The target is a tetratricopeptide repeat protein from Acidithiobacillus, or possibly one domain of it.

Target sequence: MSGAEHGYGPDQYRLGLAYAAGDGVAQNFSEAAHWWRKGAYNINPQAELMLGEAYAHGWGVPRDIDKAIHWWKAAVRYGPPEVASRAQLLLDSAV

Starting minibinder: SNLTKEERKEVELKKIEPDMKESTKELKDLWKSEIKKLKKELKKESSKKSRKQIKQDMKTWDEMYLSNLEMIKIDEPDDKENVLAQ

Co-folded model of the target and the binder:
Amino acid sequence: MSGAEHGYGPDQYRLGLAYAAGDGVAQNFSEAAHWWRKGAYNINPQAELMLGEAYAHGWGVPRDIDKAIHWWKAAVRYGPPEVASRAQLLLDSAV
Amino acid sequence: SNLTKEERKEVELKKIEPDMKESTKELKDLWKSEIKKLKKELKKESSKKSRKQIKQDMKTWDEMYLSNLEMIKIDEPDDKENVLAQ
């Protein structure tokens, strides 16, 4: 737990994935969204992408397409090419 | 030189930072650490082209930091502000 609380964004992103998949922990979308939010707050583009997905689908958070779009735009603008391309596809489909 | 530009960014930071929460402490530490690294590189770099790139990287970090502070405010629940509505 302490490493996840003080970890950098990549570790927080991966912990979110583990909770979403139930990998090594009981599956829990509320925990997944929580950890993706922490990673997104720390400028991790993959966590920004996944937090956007969580808002778009209501995974562990109330569905909110405006927040999803907001986080995806950050991933497009500042993310590495593969993340930015995935986020742009999601933005295009949300129209 | 654009000292006014940097002063404006610091003013913008102070407008946002009073709403600091535990969730933004890690972001602020990351931003400070990355800016510190870039300033060290800038002091050692004599190439005008490379210095320009380092300054641009610092500007990008400032923009990411400010953007994320605003996004954190939007993403946080409004329960604290609803106290005034009661």
């Amino acid at each position: 737990m302490s490493g996840a609380e003080h970890g950098y964004g990549p570790d927080q992103y991966r912990l979110g994935l583990a909770y979403a998949a139930g990998d090594g922990v009981a599956q829990n979308f509320s925990e997944a969204a929580h950890w993706w939010r922490k990673g997104a707050y720390n400028i991790n583009p993959q966590a920004e992408l996944m937090l956007g997905e969580a808002y778009a689908h209501g995974w562990g958070v109330p569905r909110d397409i405006d927040k999803a779009i907001h986080w995806w735009k950050a991933a497009v603008r500042y993310g590495p090419p593969e993340v930015a391309s995935r986020a742009q596809l999601l933005l295009d489909s949300a129209v | 030189s654009n000292l006014t530009k940097e002063e404006r960014k610091e003013v913008e930071l102070k407008k946002i930072e009073p709403d600091m929460k535990e969730s933004t402490k890690e972001l602020k530490d990351l931003w400070k650490s990355e800016i510190k690294k870039l300033k060290k590189e800038l002091k050692k770099e004599s190439s005008k082209k490379s210095r320009k790139q380092i300054k641009q990287d610092m500007k990008t970090w400032d923009e990411m930091y400010l953007s994320n502070l605003e996004m954190i405010k939007i993403d946080e629940p409004d329960d604290k502000e609803n106290v005034l509505a009661q």

Every structure and binding outcome here comes from prediction, and nothing has been measured.

## Variant 1

Ile74Pro/Asp75Leu badly underperforms the starting design in silico. On the binder's second helix, Ile74 only grazes the target, but Asp75 forms a salt bridge with target Arg37 and hydrogen bonds to Tyr41, Tyr55 and Trp71. Leucine can make none of these bonds, and proline tends to break helices. Either could explain why the variant cannot be placed reliably.

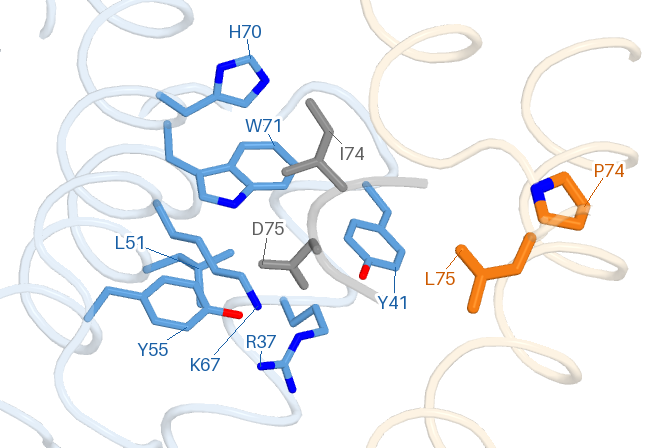
Ile74Pro/Asp75Leu is laid onto the earlier pose near target Arg37, Tyr41, Tyr55 and Trp71, with old side chains gray, new ones orange and target residues blue. Here and below, any dashes link polar atoms that lie close in one sampled model; the text goes by what most predictions agree on, which may be fewer bonds.

## Variant 2

Met71Gln/Glu76Asp also ranks far worse. Binder Met71 rests against target His70 and Trp71, while Glu76 just brushes Tyr41. With no dependable model of the new complex, the likelier cause is polar glutamine replacing a sulfur-containing chain suited to aromatic rings, though aspartate could also weaken the helix.

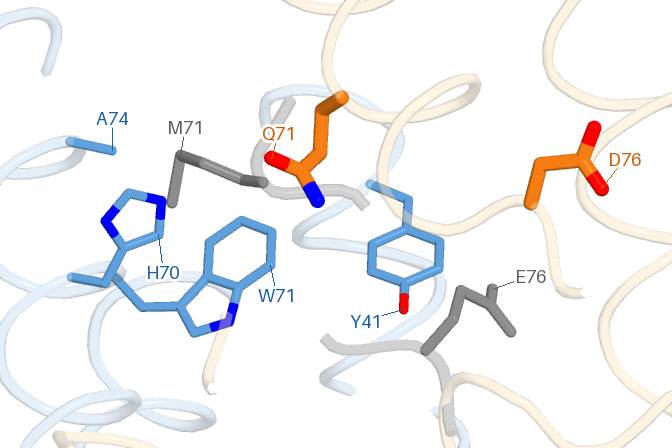
Met71Gln/Glu76Asp is overlaid on the earlier pose beside target Tyr41, His70 and Trp71.

## Variant 3

Met71Ala/Asp75Tyr brings a large predicted loss, and the binder's position becomes uncertain. Alanine is probably too short to cover target His70 and Trp71, and tyrosine puts a bulky neutral ring where a small acid met Arg37. The two effects cannot be separated.

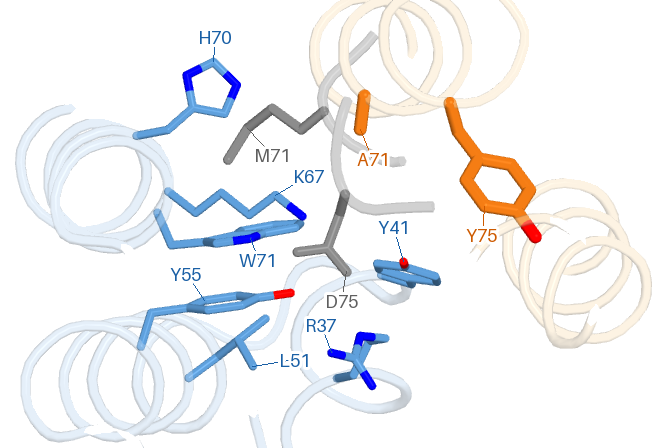
Met71Ala/Asp75Tyr is set on the earlier pose among target Arg37, Tyr41, His70 and Trp71.

## Variant 4

Glu63Leu/Asp75Glu is inferior to the start by the score. Binder Glu63, on the second helix, lies at the fringe of target Arg77 and Tyr78, and leucine removes its charge. Glu75 keeps the acid, but its extra carbon may push the carboxylate past the partners Asp75 had. No trustworthy arrangement emerges to test either idea.

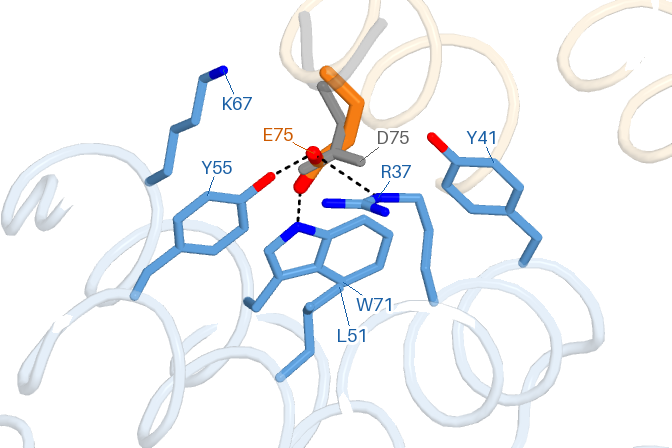
Asp75Glu is shown with target Arg37, Tyr41, Tyr55 and Trp71.

## Variant 5

Met64Tyr/Ile74Glu is predicted to diminish binding sharply. The binder's flexible Met64 fits against target Ile43 and Tyr78, where a rigid ring may lack room. Ile74 has only glancing contact with target Lys67 and His70. An acid near that lysine seems reasonable, yet the pair yields no convincing complex.

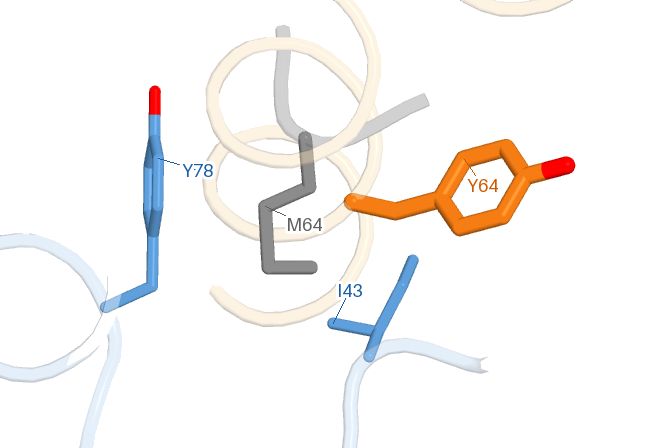
Met64Tyr is superposed on the earlier pose next to target Ile43 and Tyr78.

## Variant 6

Leu30Glu/Met64Ile ranks far below the start, which is still the running best. Leu30, on the binder's first helix, leans on target Asn42, and glutamate there may bury an unpaired charge. Isoleucine at binder position 64 stays hydrophobic but branches near the backbone and may fit poorly against target Ile43 and Tyr78. The docking is too uncertain to say which matters.

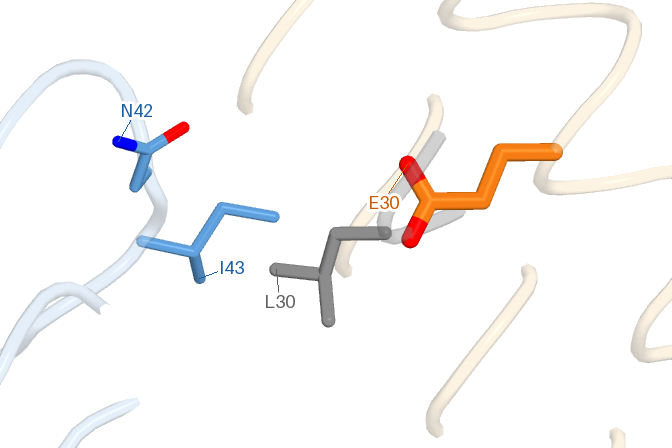
Leu30Glu appears on the earlier pose with target Asn42 and Ile43.

## Variant 7

Glu12Leu/Asn82Arg outperforms the start in silico by a wide margin, and both changes are carried forward. Neither original residue has a lasting contact with the target, nor does Leu12 on the first helix. Arg82, late in the second helix, reaches target Glu31 for a salt bridge and lies against His34, hydrogen bonding to it.

The binder also shifts. Its Asp19 and Ser23 gain a salt bridge and a hydrogen bond, respectively, with target Lys38, and its Glu26 meets Tyr8. Binder Asp75 leaves target Tyr55 and loses its hydrogen bond to Trp71. The gain could come from the arginine's reach, from leucine stabilizing the binder, or from both.

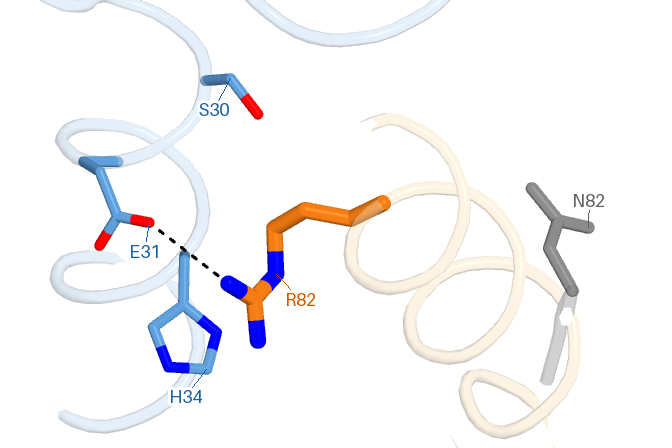
Asn82Arg is shown near target Glu31 and His34, with the old binder laid onto the new pose.

## Variant 8

Asn68Tyr/Ile72Trp gives a steep predicted loss against the new running best. In the second helix, Asn68 hydrogen bonds to the backbone of target Ala40 and Tyr41 and nestles against Tyr41 and Trp71. Binder Ile72 also touches Tyr41. Large aromatics probably crowd this snug site while removing the amide's bonds, and the prediction finds no clear way to seat the variant.

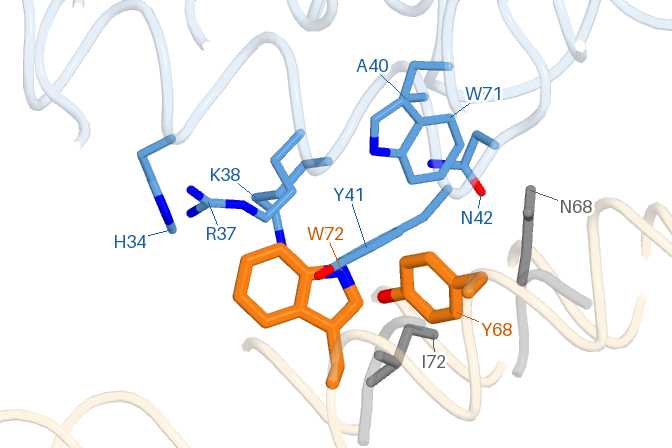
Asn68Tyr/Ile72Trp is placed on the earlier pose around target Ala40, Tyr41 and Trp71.

## Variant 9

Pro77Ile is predicted to boost binding greatly and joins the running best. Neither side chain holds a contact with the target, so the effect is presumably indirect. Removing proline restores a backbone NH, which may steady the end of the second helix.

Elsewhere, binder Glu22 gains a salt bridge with target Lys38, while binder Asp75 loses its bridge to Arg37. Binder Arg82 gives up target Glu31 and His34 and settles against Pro62.

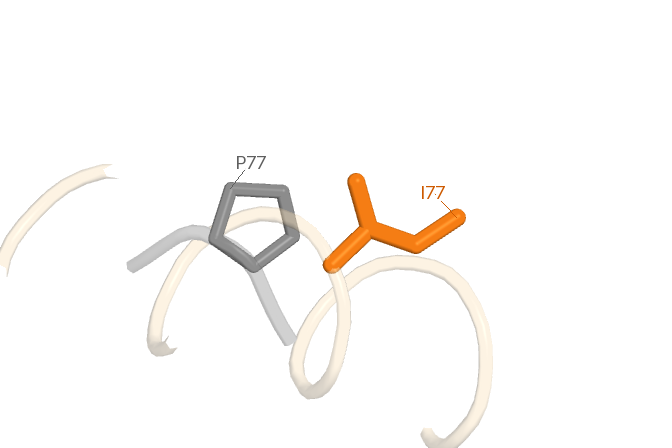
Pro77Ile is shown with the old binder laid onto the new pose and no target residue close enough to draw.

## Variant 10

Leu30Ile/Tyr65Phe underperforms heavily in silico. Binder Leu30 now contacts target His6 and Asn42, whereas Tyr65, on the second helix, has no persistent target partner. Both changes look mild, but isoleucine's branching may spoil the fit, or the lost hydroxyl may matter within the binder. The modelled complex is too unreliable to explain so large a drop.

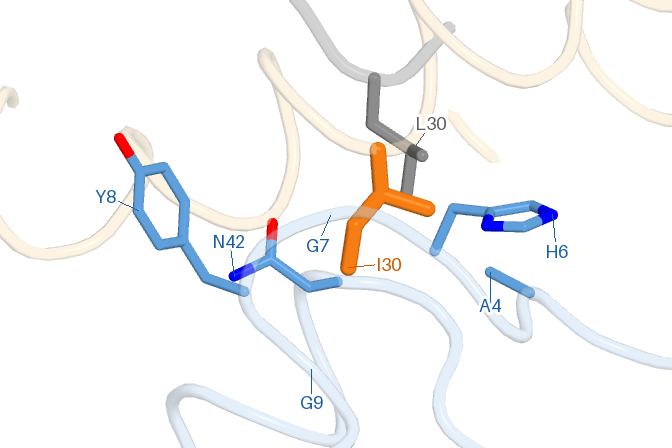
Leu30Ile is overlaid on the earlier pose by target His6 and Asn42.

## Variant 11

Asp19Ser ranks about level with the running best and is not kept. By now Asp19, on the first helix, only skims target His34 and Lys38. Serine loses even that, while binder Leu30 picks up target Ile43. The acid seems dispensable, perhaps because binder Glu22 already pairs with Lys38.

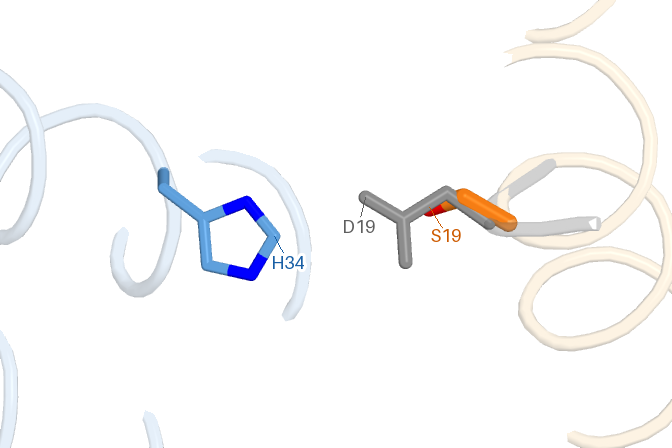
Asp19Ser is shown beside target His34.

## Variant 12

Leu30Met makes no real difference by the score, so leucine stays. Methionine keeps the contact with target Asn42 and trades His6 for Ile43, while binder Leu27 loses its backbone hydrogen bond to Asn42. A flexible hydrophobic chain of similar size apparently serves about as well.

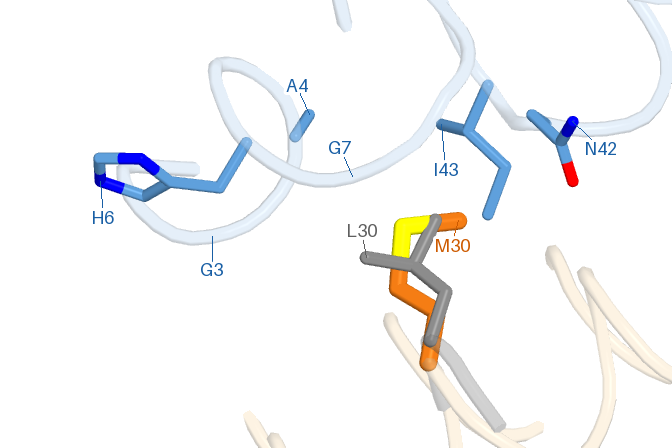
Leu30Met is shown among target His6, Asn42 and Ile43.

## Variant 13

With Asp57Glu, predicted binding is essentially unchanged, and aspartate is retained. On the binder's second helix, Asp57 sits against target Met1, whereas the longer glutamate only brushes Ser2. This contact at the target's chain end probably contributes little.

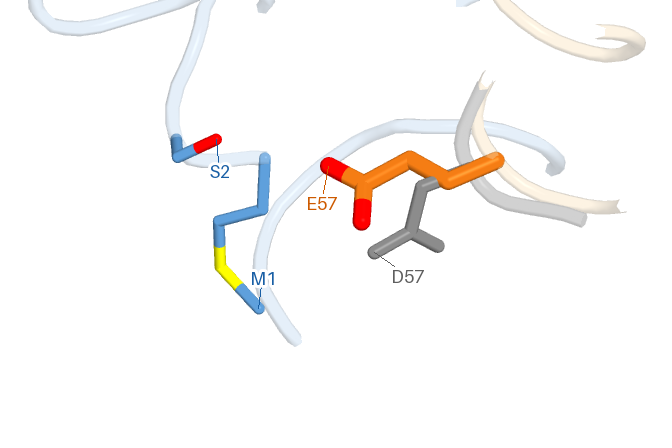
Asp57Glu is shown near target Met1 and Ser2.

## Variant 14

Arg82Asn, a return to the starting residue, ties with the running best and is not adopted. Binder Arg82 rests on target Pro62 but lies close to the like charges of Arg37 and Lys67. Asparagine relieves that repulsion and nearly lets go of Pro62, so the effects may cancel. Arginine is dispensable in this design, though it may have helped before Pro77Ile.

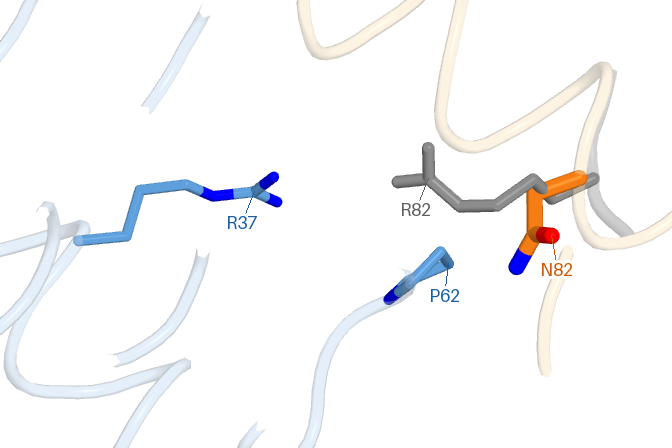
Arg82Asn is shown with target Arg37 and Pro62.

## Variant 15

Glu63Asp leaves the ranking much as it was, and glutamate stays. Binder Glu63 now forms a salt bridge with target Arg77, which the shorter aspartate gives up, merely grazing Tyr78. The bridge seems worth little, as is common for ion pairs exposed to water.

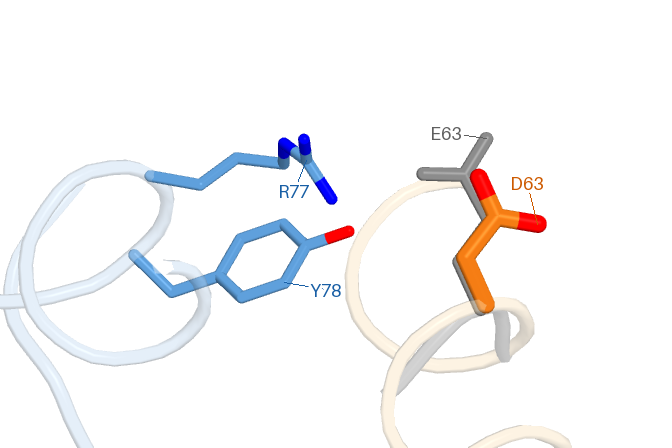
Glu63Asp is shown beside target Arg77 and Tyr78.

## Variant 16

Glu26His/Leu27Tyr is far inferior by the score. On the first helix, Glu26 lies against target Tyr8 and hydrogen bonds to Gln12 and Asn42. Binder Leu27 contacts target Ile43, and its backbone bonds to Asn42. Histidine may fail to reproduce the carboxylate's bonds, and tyrosine may be too bulky, but no credible placement emerges to distinguish these causes.

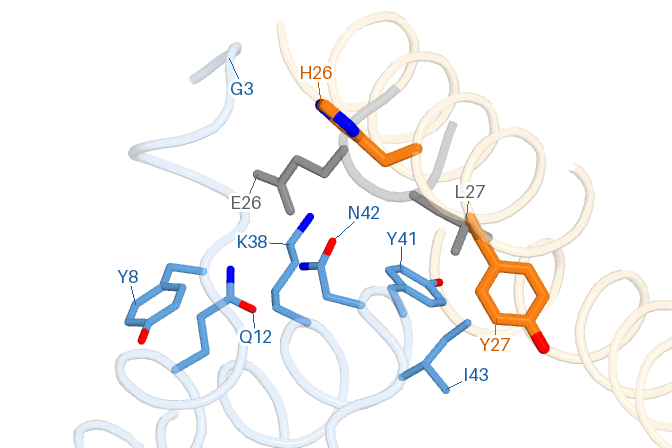
Glu26His/Leu27Tyr is shown with target Tyr8, Gln12, Asn42 and Ile43.

## What the target wants

The best design overall is variant 9, carrying Glu12Leu/Pro77Ile/Asn82Arg. It ranks far better than the start, and its interface is predicted with confidence.

Final sequence: SNLTKEERKEVLLKKIEPDMKESTKELKDLWKSEIKKLKKELKKESSKKSRKQIKQDMKTWDEMYLSNLEMIKIDEIDDKERVLAQ

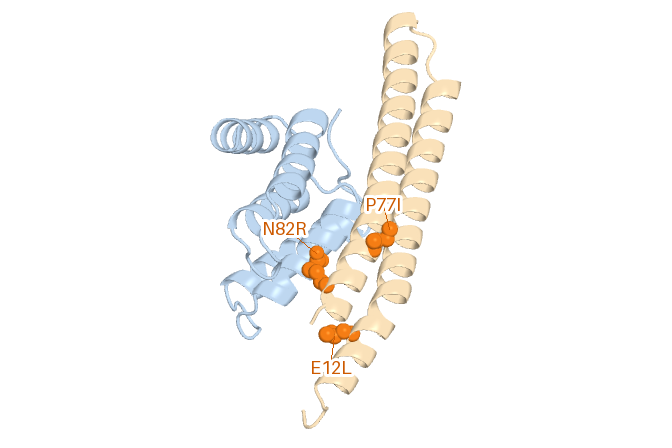
The whole final complex has the target in pale blue, the binder in pale orange and the side chains that differ from the start as orange spheres.

The predictions favor two helices gripping the target's stretch from Ala40 to Ile43. Hydrophobic binder residues cover it and the nearby aromatics: Met20 and Ile72 on target Tyr41, Leu27 and Trp61 on Ile43, Met64 on Ile43 and Tyr78, and Met71 on His70 and Trp71. Binder position 30 accepts leucine or methionine against target Asn42.

The favored polar anchors are binder Glu26 for target Gln12 and Asn42, Asn68 for the target backbone, and Asp75 for Tyr41 and Lys67. Binder acids Glu22, Asp78 and Asp79 complement target Lys38, Lys67 and Arg37, respectively, though none was changed to test its role. Positions 19, 57, 63 and 82 tolerate the single changes tried.

The predictions argue against crowding the central contacts with new aromatics, replacing the polar anchors, or putting proline in the second helix. All the losses came from paired changes, so blame on any one residue remains an inference. The only gain traced to a single change came from replacing a proline that makes no steady contact, so the binder's own helices deserve as much attention as the side chains facing the target.